Side-chain replacements in a nanobody against pea mitochondrial Hsp22

The target is the small heat shock protein domain of the mitochondrial 22 kDa heat shock protein from pea, Pisum sativum. The site consists mainly of β-strands and adjoining loops, and it mixes hydrophobic and charged side chains.

Target sequence: VLSAASRRGWDARETEDALFLRLDMPGLGKEDVKISVEQNTLTIKGEEGAKESEEKEKSGRRFSSRIDLPEKLYKIDVIKAEMKNGVLKVTVPKMKEEERNNVINVKVD

Starting nanobody (VHH): QLQLVESGGGLVQAGGSMRLSCAASRNIKYFIVGWHRQAPGKQRELVAKILQSLEDYADSVKGRFTISRDNTKNTVYLQMNSLKVEDTAVYYCAAFDLSLGRTYWGQGTQVTVSS

The predicted pose of the binder on its target:
């Protein structure tokens, strides 16, 4: 199978355990990327440090994406990210079904 | 169940513009929605896809086509500018449900670009 799309762009896939995001950011390293989550919104920003992060205003290539995650489906406090060879991979672990349903079993004495 | 209905296709002169719409029967915020096309005698190919703020385009249409969406109408659009005869194809809307691994397809709409 030929995967011609992987050089630019993005992909997403989901398994029982996690959501996986891949974003192509050619020319950027891990020091150029910031990832944060606020109120279930994942924000991914990248800016090329072309010569000077030490300059007062950055003028390199920029990437900015916001992804809203459904409430109570993902463990946002343990999101992991890896930047390698200009490809950002983000792993968003999923909650177990019991955790998602917000069901509390009450003991009967 | 997700139903997709495409509209907006037709005949257009080379160099012209056209906008396709894909109306979904329910909320598609968390779906990957894409436009595919199939020209006569060719395989169906992905033209553009969108997941919320993430967009991607085939190289053949970059700079000419724009995918967008209106969450209030559960609709995804494909704005096609600077059309070429080779853009002639049946255009299909597809929505991929990440959680189920299921793809839903529309019926297709014909786009014909004449010189």

Residues are numbered sequentially along each chain, without an antibody numbering scheme. All structures and binding changes described here are computational predictions, not experimental observations.

At the start, the binder's CDR2 gathers around target W10 and reaches target R66 to D68, while CDR1 meets W10 and the stretch from D68 to P70. Each step modifies the current lead, initially this design.

1. Replacing L with W at position 54 and L with H at position 98 is predicted to impair binding. In CDR2, W54 keeps the leucine's contacts with target W10 and I67, adds L21, L23 and S65, and bonds to the R66 backbone. In CDR3, H98 hydrogen-bonds to target E14, where leucine only grazed A12, E14 and L19. However, the pose shifts, and binder K49 loses its salt bridge to target D11. Neither replacement can be blamed alone, and the pair is set aside.

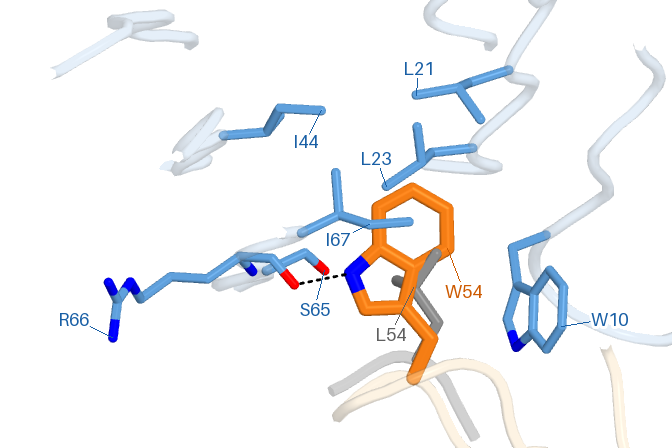
L to W at position 54, with the old side chain gray, the new one orange and target residues, including W10, L23 and I67, blue. These views use one predicted model apiece and draw its polar contacts as dashes; the text counts only contacts that most of the models share.

2. Together, L to Q at position 51 and L to F at position 54 are predicted to impair binding severely. Both leucines rested against target W10, and the variant cannot be placed reliably. A polar amide may suit the indole ring poorly, but its effect is not isolated. The current lead stands.

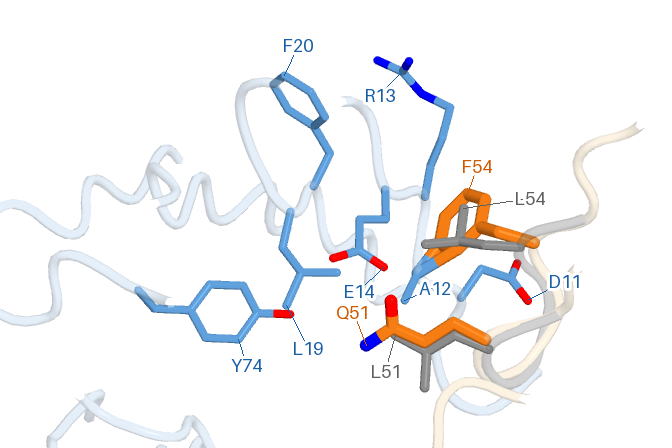
L to Q at position 51 and L to F at position 54, with the old binder laid onto the new pose near target D11 to E14.

3. Changing I to L at position 32 probably impairs predicted binding and is not kept. Either side chain touches target W10 from CDR1, and contacts are even gained elsewhere, so the interface offers no clear explanation.

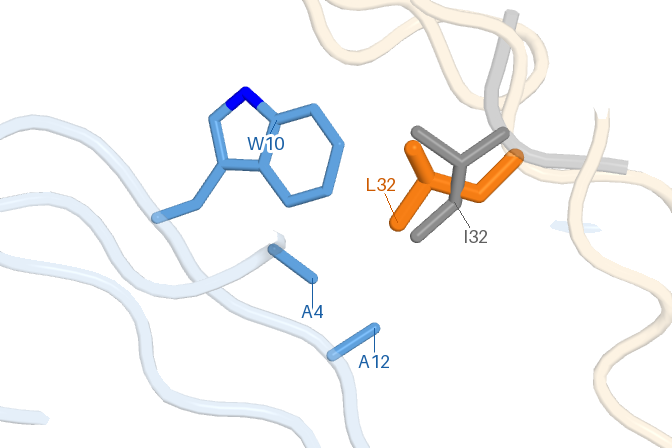
I to L at position 32, beside target A4, W10 and A12.

4. The combination of K to Y at position 29 and L to W at position 54 is predicted to improve binding slightly. Y29 stays against target D68, exchanging the lysine's salt bridge for a hydrogen bond. W54 extends beyond target W10 and I67 to the hydrophobic L23 and I44, and hydrogen-bonds to S65. Either aromatic residue could account for the gain, and both enter the current lead.

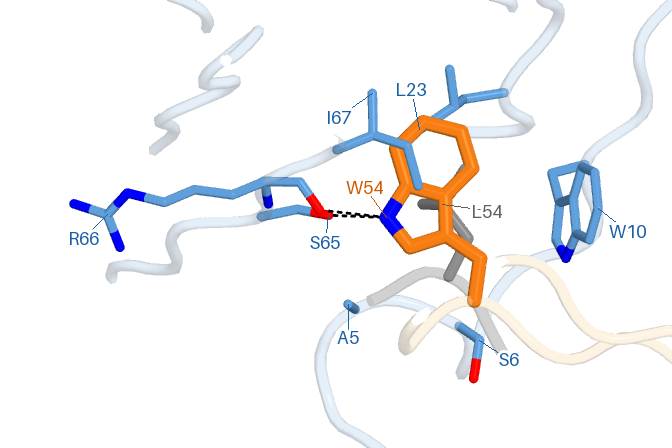
L to W at position 54, among target W10, L23, S65 and I67.

5. Binding is predicted to improve with F to H at position 96. Phenylalanine merely lay against target E14, whereas histidine forms a hydrogen bond with it. A ring that can donate a hydrogen bond is plausibly a better neighbour for a carboxylate. Binder L98 also settles against target A12 and R13, although its backbone bond to Y74 is lost. H96 is carried forward.

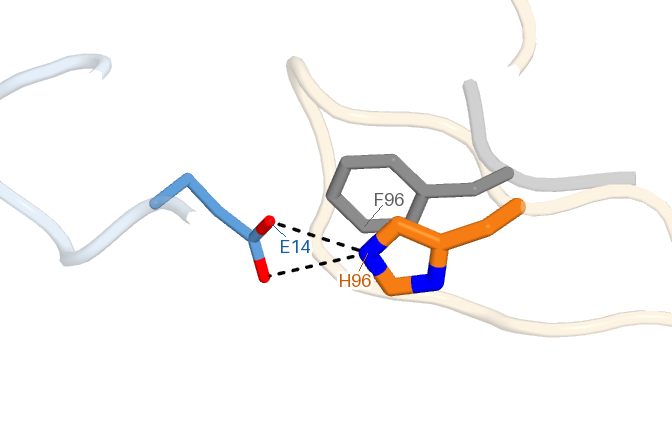
F to H at position 96, with target E14.

6. A slight improvement in binding is predicted for I to V at position 32. Isoleucine pressed against target W10 and A12, which the shorter valine hardly reaches. Given the probable setback with leucine, a small β-branched residue may fit this space more comfortably. V32 joins the current lead.

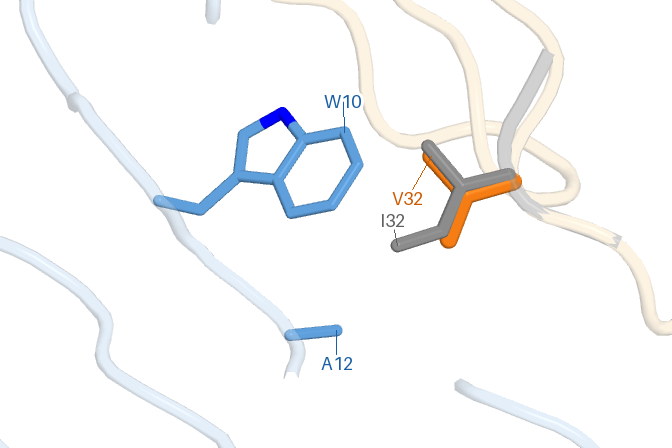
I to V at position 32, next to target W10 and A12.

7. Pairing Q to N at position 52 with W to N at position 54 leaves predicted binding about the same. N52 reproduces the glutamine's contacts with target I67 and D68. N54 retains target W10 and a hydrogen bond to the R66 backbone but gives up L23, I44 and I67, suggesting that broad hydrophobic coverage here is dispensable. Neither replacement is adopted.

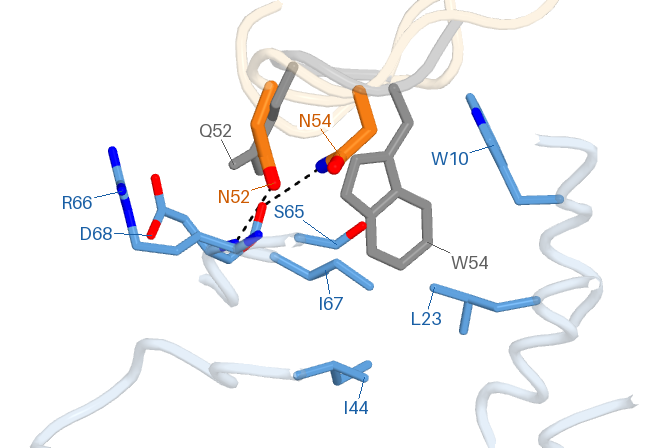
Q to N at position 52 and W to N at position 54, with target W10, L23 and S65 to D68.

8. Replacing S with K at position 99 is predicted to impair binding. The serine's backbone hydrogen-bonded to target K94; the lysine instead leans on L73, and the bond from binder H96 to target E14 disappears. A positive charge near K94 may unsettle CDR3. S99 stays.

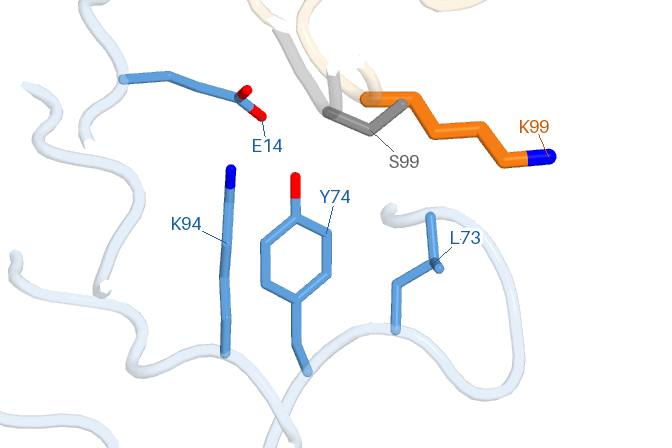
S to K at position 99, near target E14, L73, Y74 and K94.

9. Little change in binding is predicted for D to L at position 56. Both residues lie against target W10, while binder K49 loses its hydrogen bond to the W10 backbone. The added hydrophobicity brings no evident net benefit, and D56 remains.

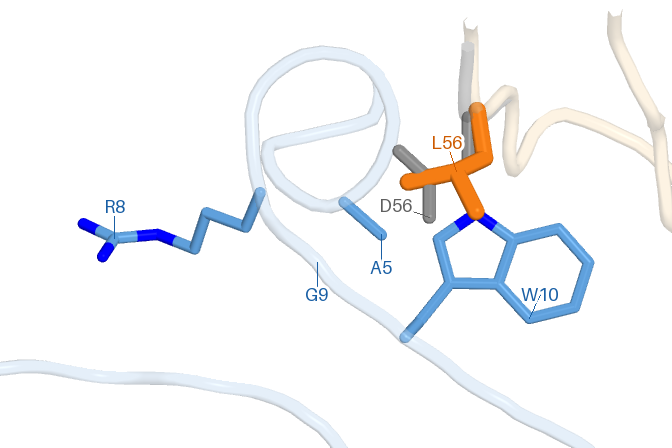
D to L at position 56, alongside target R8, G9 and W10.

10. On its own, Q to N at position 52 is predicted to impair binding. The shorter amide still meets target I67 and D68 and bonds to the D68 backbone, although binder W54 loses touch with target L23. The local contacts do not explain the setback, and the neutral result in step 7 suggests that it depends on the residue at position 54. Q52 is retained.

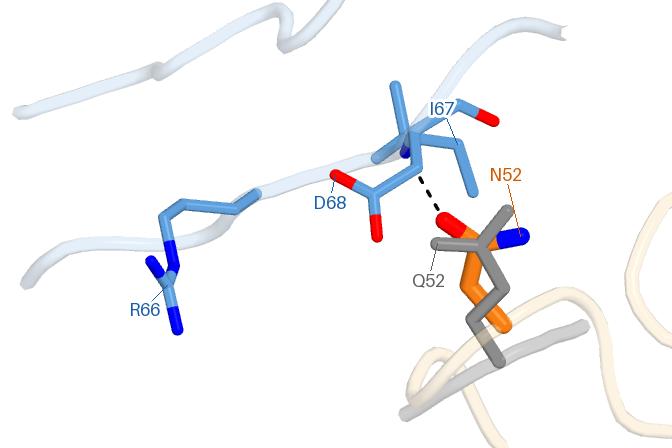
Q to N at position 52, with target R66, I67 and D68.

11. Changing G to D at position 101 is predicted to impair binding greatly. Glycine sat at the edge of target E14, while aspartate finds no stable partner. Binder H96 loses its bond to E14, and binder L98 leaves target R13 and L19. Repulsion between the carboxylates, or the loss of glycine's flexibility, may displace CDR3. The current lead is unchanged.

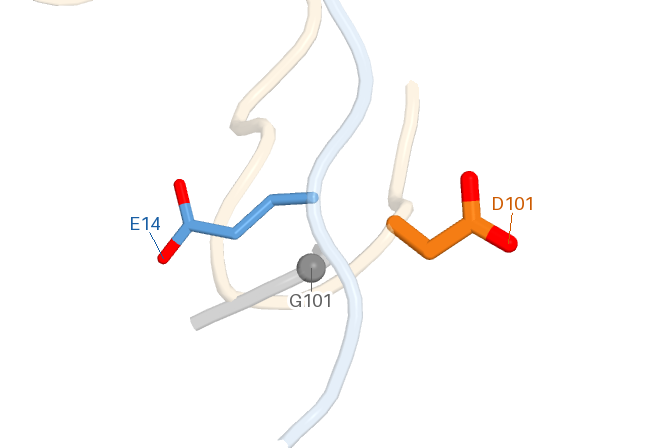
G to D at position 101, with target E14.

12. Predicted binding holds roughly steady with W to F at position 54. The smaller ring keeps target W10, L23 and S65 but no longer reaches I44, I67 or the R66 backbone. The full indole thus appears unnecessary, though the current lead keeps it.

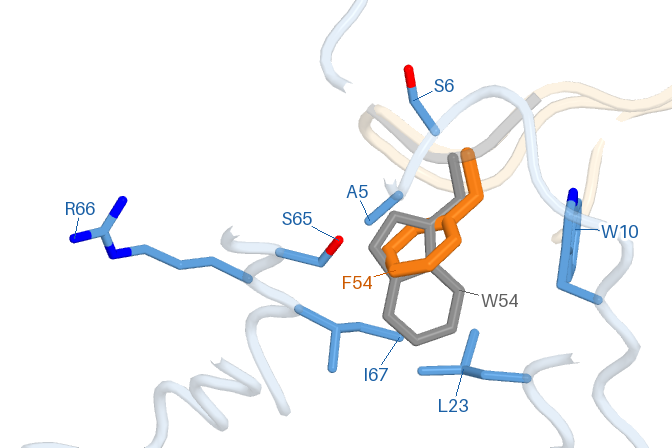
W to F at position 54, among target W10, L23, S65 and I67.

13. Reverting W to L at position 54 also makes little difference to predicted binding, and is not adopted. Leucine touches only target W10 and I67, without the tryptophan's wider reach. This hints that Y29 contributed to the gain in step 4, although the background has since changed.

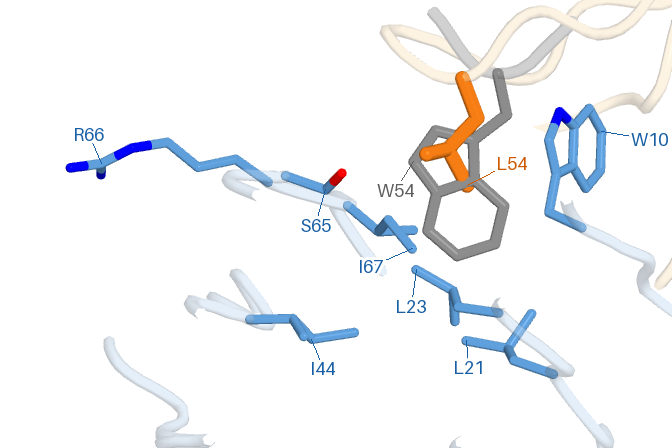
W to L at position 54, with target W10, L23, I44 and I67.

14. Binding is predicted to be impaired by G to N at position 101. Asparagine contacts target E14 and bonds to it through its backbone, but the bonds from binder H96 to E14 and from binder S99 to target K94 are lost. Since a neutral residue also does harm, glycine's size or flexibility probably matters, with charge perhaps adding to the penalty for aspartate. G101 stays.

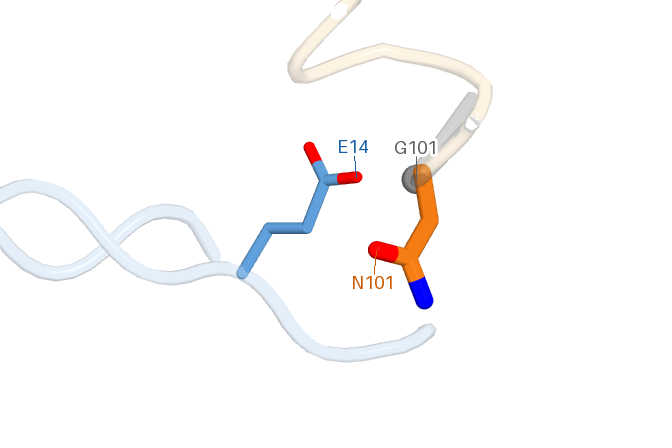
G to N at position 101, beside target E14.

15. Replacing D with N at position 56 has no appreciable effect on predicted binding. Contact with target W10 persists, as it did with leucine, and binder K49 again loses its bond to the W10 backbone. The negative charge seems optional, and the current lead stands.

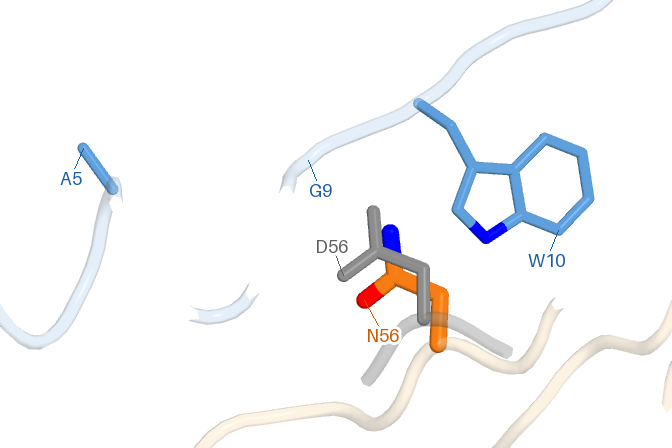
D to N at position 56, near target A5, G9 and W10.

16. With E to T at position 55, binding is predicted to stay much the same. Both residues hydrogen-bond to target W10 through their own backbone, which probably explains the tolerance for a different side chain. E55 is kept.

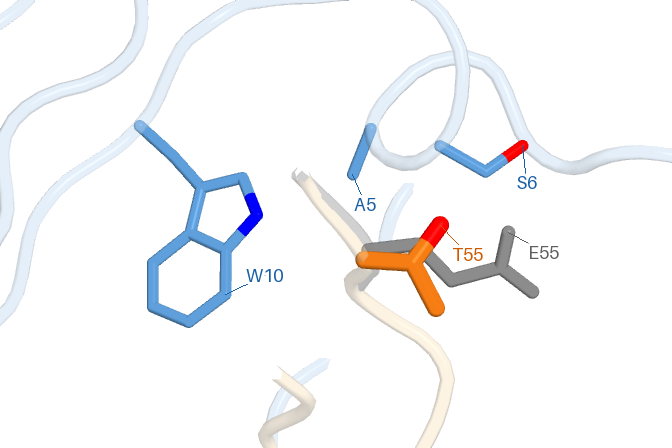
E to T at position 55, with target A5, S6 and W10.

The best design overall is the lead from step 6, carrying Y29, V32, W54 and H96. It is predicted to bind far better than the start, and its interface is modelled with confidence.

Final nanobody: QLQLVESGGGLVQAGGSMRLSCAASRNIYYFVVGWHRQAPGKQRELVAKILQSWEDYADSVKGRFTISRDNTKNTVYLQMNSLKVEDTAVYYCAAHDLSLGRTYWGQGTQVTVSS

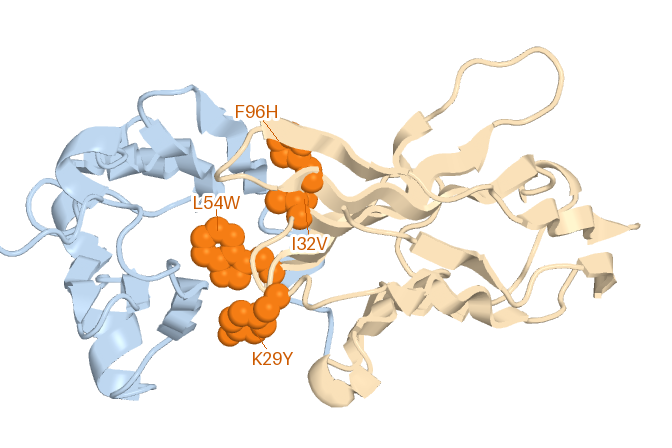
The whole final complex, with the target pale blue, the binder pale orange and side chains that differ from the start as orange spheres.

The predictions favor a binder that surrounds target W10 with CDR2, using K49, L51 and positions 54 to 56, while K49 also pairs with target D11. Along target I67 to P70, they favor binder Y29, Y30 and Q52, although Y29 is never tested alone and Y30 is never varied. Position 32 does best with a small valine. Position 54 accepts W, F or L, position 55 accepts E or T, and position 56 accepts D, N or L.

The predicted demands on CDR3 are stricter: a hydrogen-bonding histidine at position 96 facing target E14, leucine at 98 against target A12, R13 and L19, serine at 99 beside target K94, and glycine at 101. The changes to avoid are N and especially D at position 101, K at 99, N at 52 alongside W54, and probably L at 32, as well as the combinations of Q51 with F54 and of H98 with W54.